# Nanobody design against a COX assembly mitochondrial protein

The target was a COX assembly mitochondrial protein from a legume of the indigoferoid/millettioid clade, possibly just one domain of it. The site was mainly helical, with some adjoining loop residues.

Target sequence: MRREDTCERVEKALRECHQRVPPGPSRNSACRHLNQALAMCLVSLACPEESEAVRTLCSTAGTALKRHQCQQAQLSLSRCLSSHQTIP

Starting nanobody (VHH): QVQLVESGGGLVQVGGSLRLSCVVSGSMFILYNVGWYRQAPGKRREMVADIEPFGSADYAGSVKGRFTISRDNAKKTSYLQMNNVKPEDTGVYYCRLDDEKGYWGQGTQVTVSS

Structure prediction before any mutation:
């Protein structure tokens, strides 16, 4: 089974959440965990190395060097996602 | 440290248009919803619009059809396009990054005049 298929199950769950909860502020709270799960799934699928670097380098507070490394990892991930992101 | 900076506020005539921007730094912007909220004097802060990482948006009923939220993940920026503004749209507009803590910007004033 492809990793894309795994994210489709989370996407389906998110759509179902949107159908159950009327539009508005309540929907954001009720469906938040599914939004985060889908985002994390797609980020890890599209940019696995870059997302792992952010996970490792940004997990702790630290020195100016550590903060710089975290920022550079975040930029690298952003570039990766932009180059793969034609949709949504 | 996560920071959000709103801009684009100002004076706009009834029926006019204005575009607000929110630039986010110090976070994994792409993982989180971005929301726009507003607060008129003496009132509670209310949600105006929210956009998911993948472009799906929700709107308060009072602005649906007039306002459009968007995001540019490469620039870590969200936009709120305000069209056909009304006097009740007057207030301070805040952006919010919807991670576990919920980070807010400083706000930008929008004043609708006749």
């Amino acid at each position: 089974m492809r990793r894309e298929d795994t994210c489709e199950r989370v996407e389906k769950a998110l759509r179902e959440c949107h159908q159950r909860v009327p539009p508005g502020p309540s929907r954001n709270s009720a469906c938040r965990h599914l939004n985060q799960a889908l985002a994390m799934c797609l980020v890890s699928l599209a940019c696995p190395e870059e997302s792992e670097a952010v996970r490792t380098l940004c997990s702790t507070a630290g020195t100016a060097l550590k903060r710089h490394q975290c920022q550079q990892a975040q930029l690298s991930l952003s570039r990766c996602l932009s180059s793969h992101q034609t949709i949504p | 440290q996560v920071q959000l900076v709103e801009s684009g506020g100002g004076l706009v005539q009834v029926g006019g248009s204005l575009r607000l921007s929110c630039v986010v730094s110090g976070s994994m912007f792409i993982l989180y919803n971005v929301g726009w909220y507003r607060q008129a004097p003496g009132k509670r802060r209310e949600m105006v619009a929210d956009i998911e990482p993948f472009g799906s948006a929700d709107y308060a009923g009072s602005v649906k059809g007039r306002f459009t939220i968007s995001r540019d993940n490469a620039k870590k920026t969200s936009y709120l396009q305000m069209n056909n503004v009304k006097p009740e749209d007057t207030g301070v507009y805040y952006c919010r990054l919807d991670d576990e803590k919920g980070y807010w910007g400083q706000g930008t004033q929008v004043t609708v005049s006749s």

The site included target residues H18, R27, N28, R32, the stretch from N35 to V43 and that from Q74 to S82, along with loop residues P23 to P25, I87 and P88. Numbering is sequential along each chain and follows no antibody scheme. All structures were models, and binding effects were predicted by scoring them, not measured.

Each design was built on and compared with the best so far, called the working design. Initially this was the starting nanobody, which could not be placed reliably on the target.

## M28I

Replacing methionine with isoleucine in CDR1, M28I, left predicted affinity about the same. Neither version had a dependable pose, so contacts could not be compared, and M28 stayed.

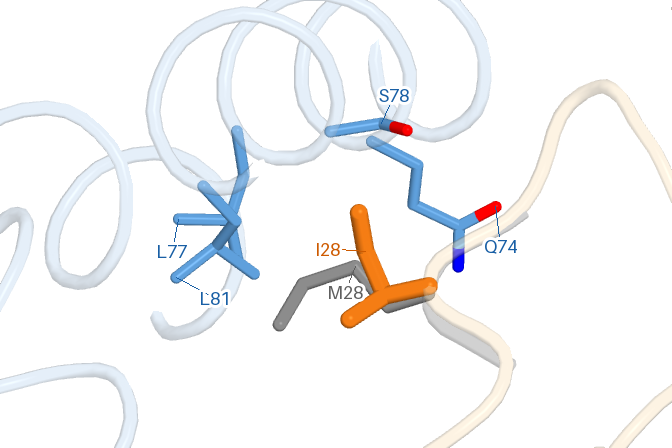
M28I near target Q74, L77, S78 and L81, with the old binder laid onto the new pose, the old side chain gray, the new one orange and target residues blue. Here and below, any dashes link polar atoms that lie close in one sampled model; the text counts only contacts that most of the models share.

## S27E and I30R

With S27E and I30R in CDR1, the nanobody was a better predicted binder and became the working design. A credible pose emerged, in which binder E27 lay against target L75 and S78 and hydrogen-bonded to S78. Binder R30 only grazed target L81, S82, I87 and P88. The hydrogen bond may have helped anchor the loop, but neither replacement was tested alone.

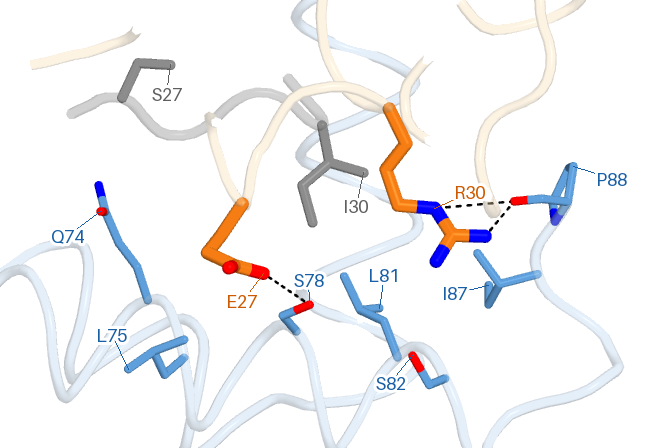
S27E and I30R with target Q74, L75, S78, L81, S82, I87 and P88.

## E52S and D58Y

The CDR2 pair E52S and D58Y was predicted to bind much worse. Binder E52 had hydrogen-bonded to target H18 and rested on N28 and N35. Binder D58 had formed a salt bridge with target R27 and hydrogen bonds to the backbone of G24 and N28. With both carboxylates gone the pose became uncertain, and the pair was dropped.

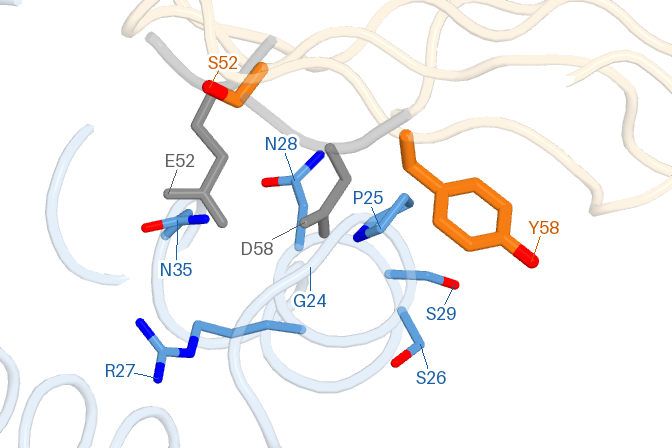
E52S and D58Y near target G24, R27, N28 and N35.

## E52M

E52M alone lowered predicted affinity and was not kept. The model no longer settled on a pose. Methionine has roughly the reach of glutamate but is a weak hydrogen-bond acceptor, which suggests that the polar tip facing target H18 mattered.

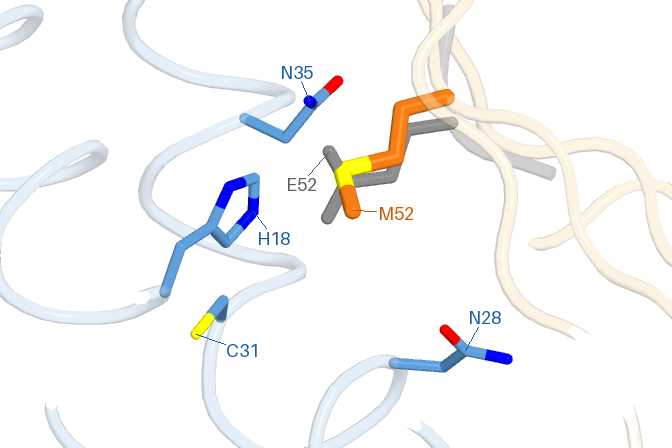
E52M beside target H18, N28, C31 and N35.

## E100S

In CDR3, E100S was inferior by the score, so glutamate stayed. The pose became unreliable even though binder E100 had made no consistent contact with the target. The contacts did not explain this result.

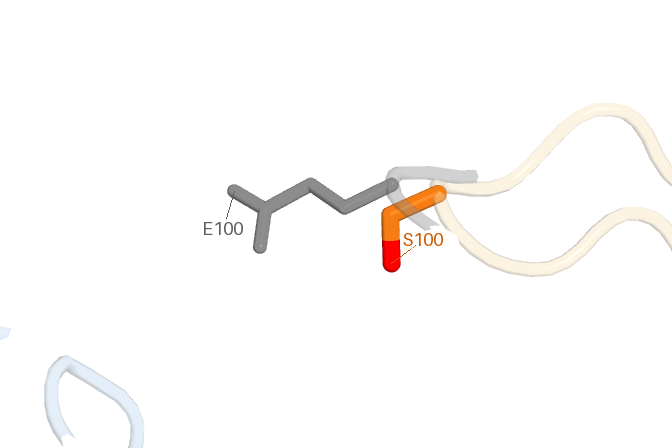
E100S, with no target residue close enough to be drawn.

## Y59F

Y59F removed a hydroxyl from CDR2 and made little difference to predicted binding. Either ring only brushed target G24 and P25. Elsewhere, binder R30 settled against target L81, but the working design stayed as it was.

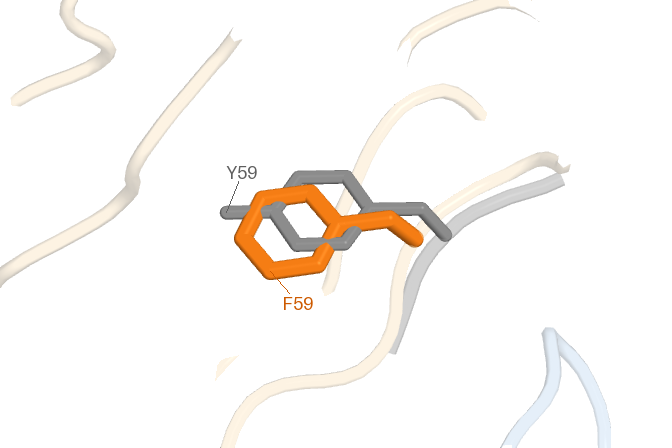
Y59F, with no target residue within drawing range.

## M28I again

Made on the design carrying E27 and R30, M28I gave a far poorer predicted binder and was discarded. Binder M28 had nestled against target Q74 and L77, whereas the isoleucine version had no dependable pose. A shorter, branched side chain probably fitted this helix less well. The earlier neutral comparison had no reliable interface to lose.

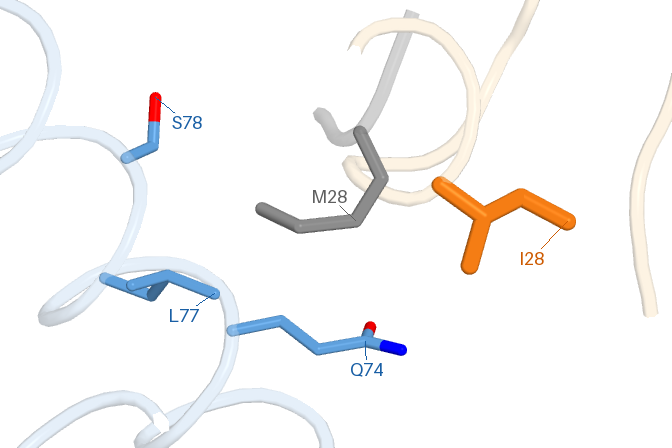
M28I against target Q74, L77 and S78.

## D58Q, R96N and D98G

Combining D58Q in CDR2 with R96N and D98G in CDR3 made predicted affinity much lower. Binder D58 had paired with target R27, and binder D98 had formed a salt bridge with target R32 and a backbone hydrogen bond to Q36. Binder R96 had no persistent contact. The pose was lost and the set was dropped, with no way to single out a cause.

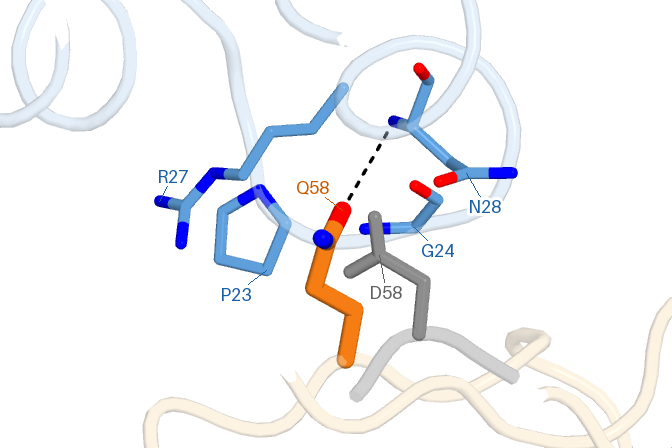
D58Q near target P23, G24, R27 and N28.

## Y32H and F54L

Y32H in CDR1 and F54L in CDR2 together scored about level with the working design and were not adopted. Binder H32 hydrogen-bonded to target Q36, which tyrosine had only skimmed. Binder L54 kept the packing on target L38, L42 and P88 but, being smaller, lost A39. Binder R30 also gained contact with target L81, and binder L31 with M40 and V43. Gains and losses may have cancelled.

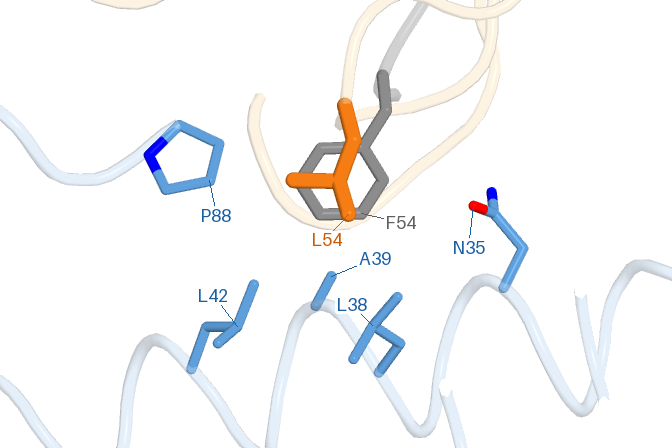
F54L among target N35, L38, A39, L42 and P88.

## E27I and Y59V

The design with E27I and Y59V was far inferior by the score and was set aside. It had no trustworthy pose. Isoleucine could not reproduce the hydrogen bond from binder E27 to target S78, and valine removed the ring near target G24 and P25. Either change could have been responsible.

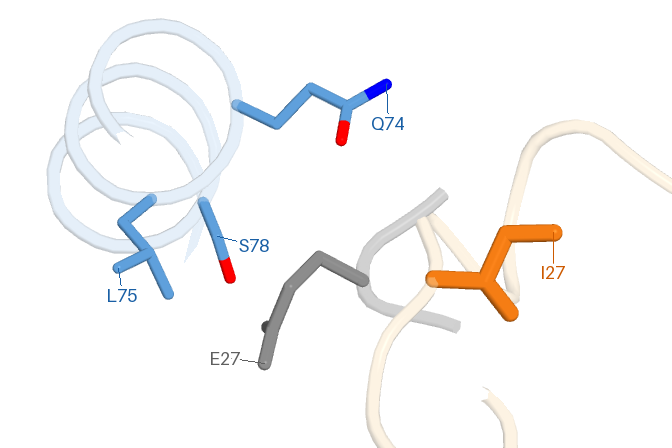
E27I beside target Q74, L75 and S78.

## P53V, D58S and D98F

Together, P53V and D58S in CDR2 and D98F in CDR3 were predicted to bind much better, and all three entered the working design. Binder V53 leaned on target P88, where proline had contacted N35. Binder S58 kept the hydrogen bond to the target G24 backbone but gave up R27 and N28. Binder F98 traded the salt bridge with target R32 and the bond to Q36 for packing on N28 and R32.

The surrounding hydrogen bonds rearranged too. Binder N33 switched from target N35 to N28, binder E52 gained a bond to N35, and binder D50 lost its bonds to N28. Binder R30 packed against target L81.

Neither salt bridge was therefore indispensable. An aromatic ring can lie favorably along an arginine, which may have helped, but no single replacement could be credited.

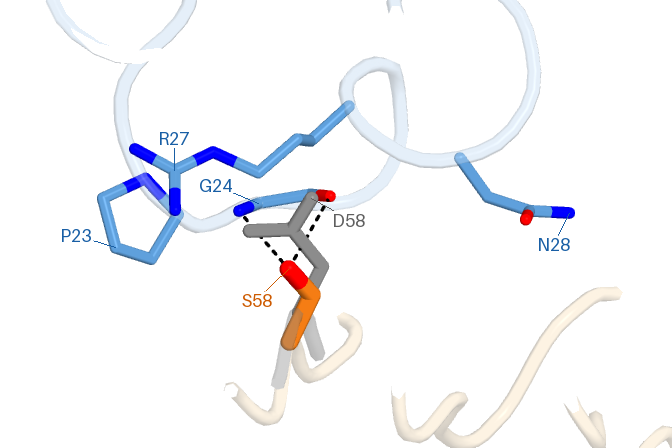
D58S with target P23, G24, R27 and N28.

## Y32R

Predicted affinity was far lower with Y32R in CDR1, so tyrosine stayed. Its ring had rested on target Q36, and with arginine the pose became uncertain. Since histidine had been tolerated alongside F54L, this spot may suit a ring better than a long, charged chain.

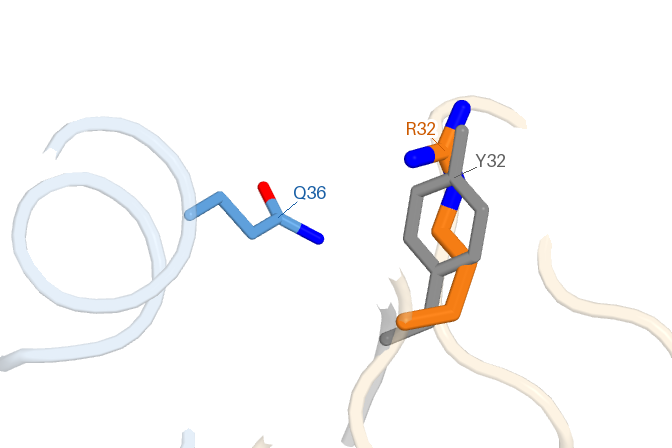
Y32R next to target Q36.

## Y59F again

On the design carrying V53, S58 and F98, Y59F was superior by the score and was carried forward. The ring still made only glancing contact with target G24 and P25, so the contacts did not account for the gain. Its earlier neutral result suggests that the effect depended on the surrounding sequence.

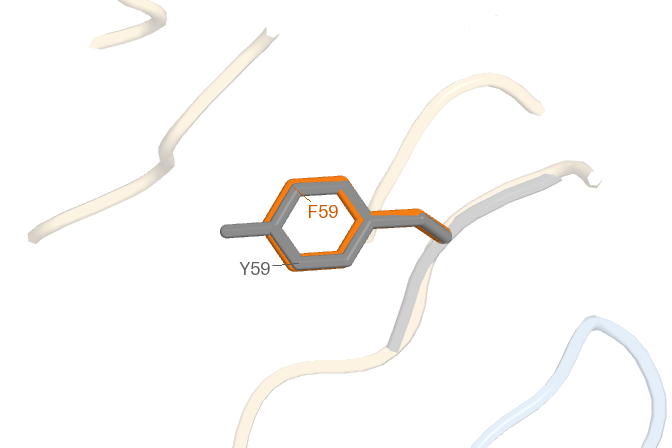
Y59F, shown without target residues because none is near enough.

## G26L

G26L in CDR1 produced a much poorer predicted binder and was not retained. Neither residue contacted the target consistently, but the pose shifted. Binder E27 lost target Q74 and its hydrogen bond to S78, and binder L31 lost V43. Glycine may have allowed a backbone shape that positioned the loop.

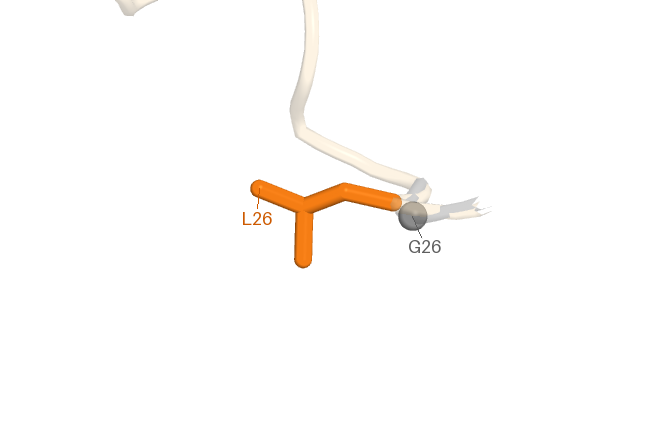
G26L with the old binder laid onto the new pose and no target residue close enough to be drawn.

## D50Y, E52F and F98W

The aromatic replacements D50Y, E52F and F98W were predicted to bind far worse and were dropped. Binder D50 and F98 had both packed on target N28, with F98 also on R32, while binder E52 had bonded to H18 and touched N35. No reliable pose remained. Crowding or the lost bond to H18 could explain this.

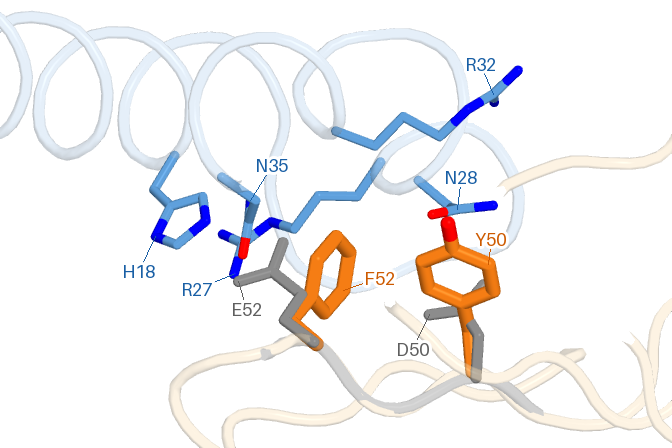
D50Y and E52F near target H18, R27, N28, R32 and N35, with the variant laid onto the earlier design's pose.

## Y32R again

With F59 in place, Y32R was once more far inferior by the score, and tyrosine was kept. Binder Y32 now covered target M40 as well as Q36, and arginine again left the pose unresolved. A charged group was probably a poor match for this partly nonpolar surface.

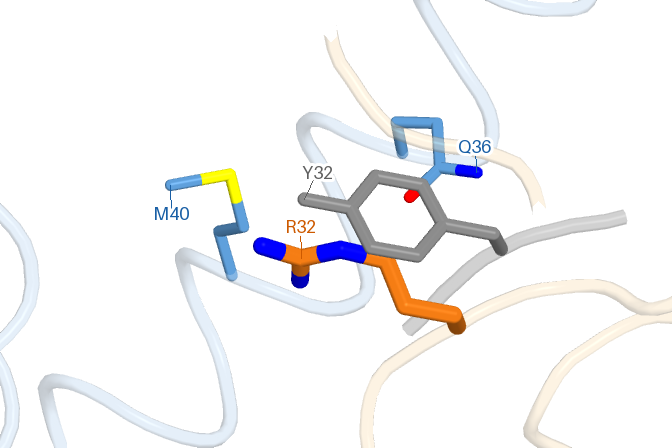
Y32R beside target Q36 and M40.

## Final design

The best design carried S27E, I30R, P53V, D58S, Y59F and D98F. It was a far better predicted binder than the start, and its interface was modelled with confidence.

Final sequence: QVQLVESGGGLVQVGGSLRLSCVVSGEMFRLYNVGWYRQAPGKRREMVADIEVFGSASFAGSVKGRFTISRDNAKKTSYLQMNNVKPEDTGVYYCRLFDEKGYWGQGTQVTVSS

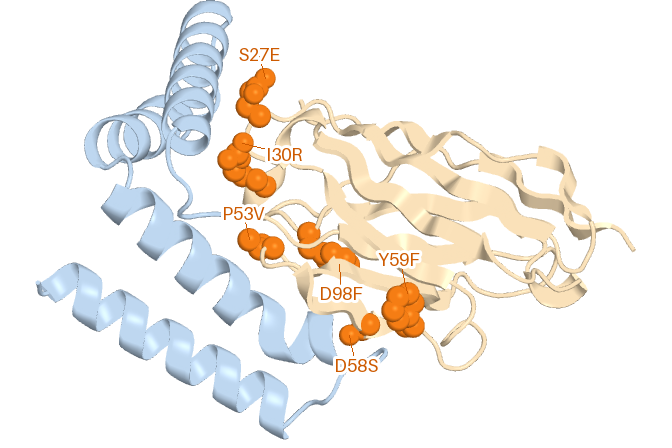
The whole final complex, with the target pale blue, the binder pale orange and side chains that differ from the start as orange spheres.

## What the predictions favor

In CDR1, the predictions favored glutamate at 27 to hydrogen-bond with target S78, flexible methionine at 28 against Q74, L77 and S78, and a ring at 32 over Q36 and M40. Binder R30 reached target L81 and S82, and binder L31 supplied nonpolar packing on M40 and V43.

In CDR2, they favored glutamate at 52 for target H18 and a hydrophobic residue at 54 for the patch of L38, A39, L42 and P88. Serine at 58, bonded to the target G24 backbone, did well in combination with V53 and with CDR3 F98, whose ring lay on target N28 and R32. Phenylalanine at 59 helped only in that setting. Binder N33 and D50 also met target N28, binder S56 bonded to R27, and framework M47 rested on P25, though these roles were not tested individually.

The predictions argued against leucine at binder 26, isoleucine at 28, arginine at 32, methionine at 52, and enlarging 50, 52 and 98 together. They also favored keeping G26 and E100, even though neither touched the target consistently.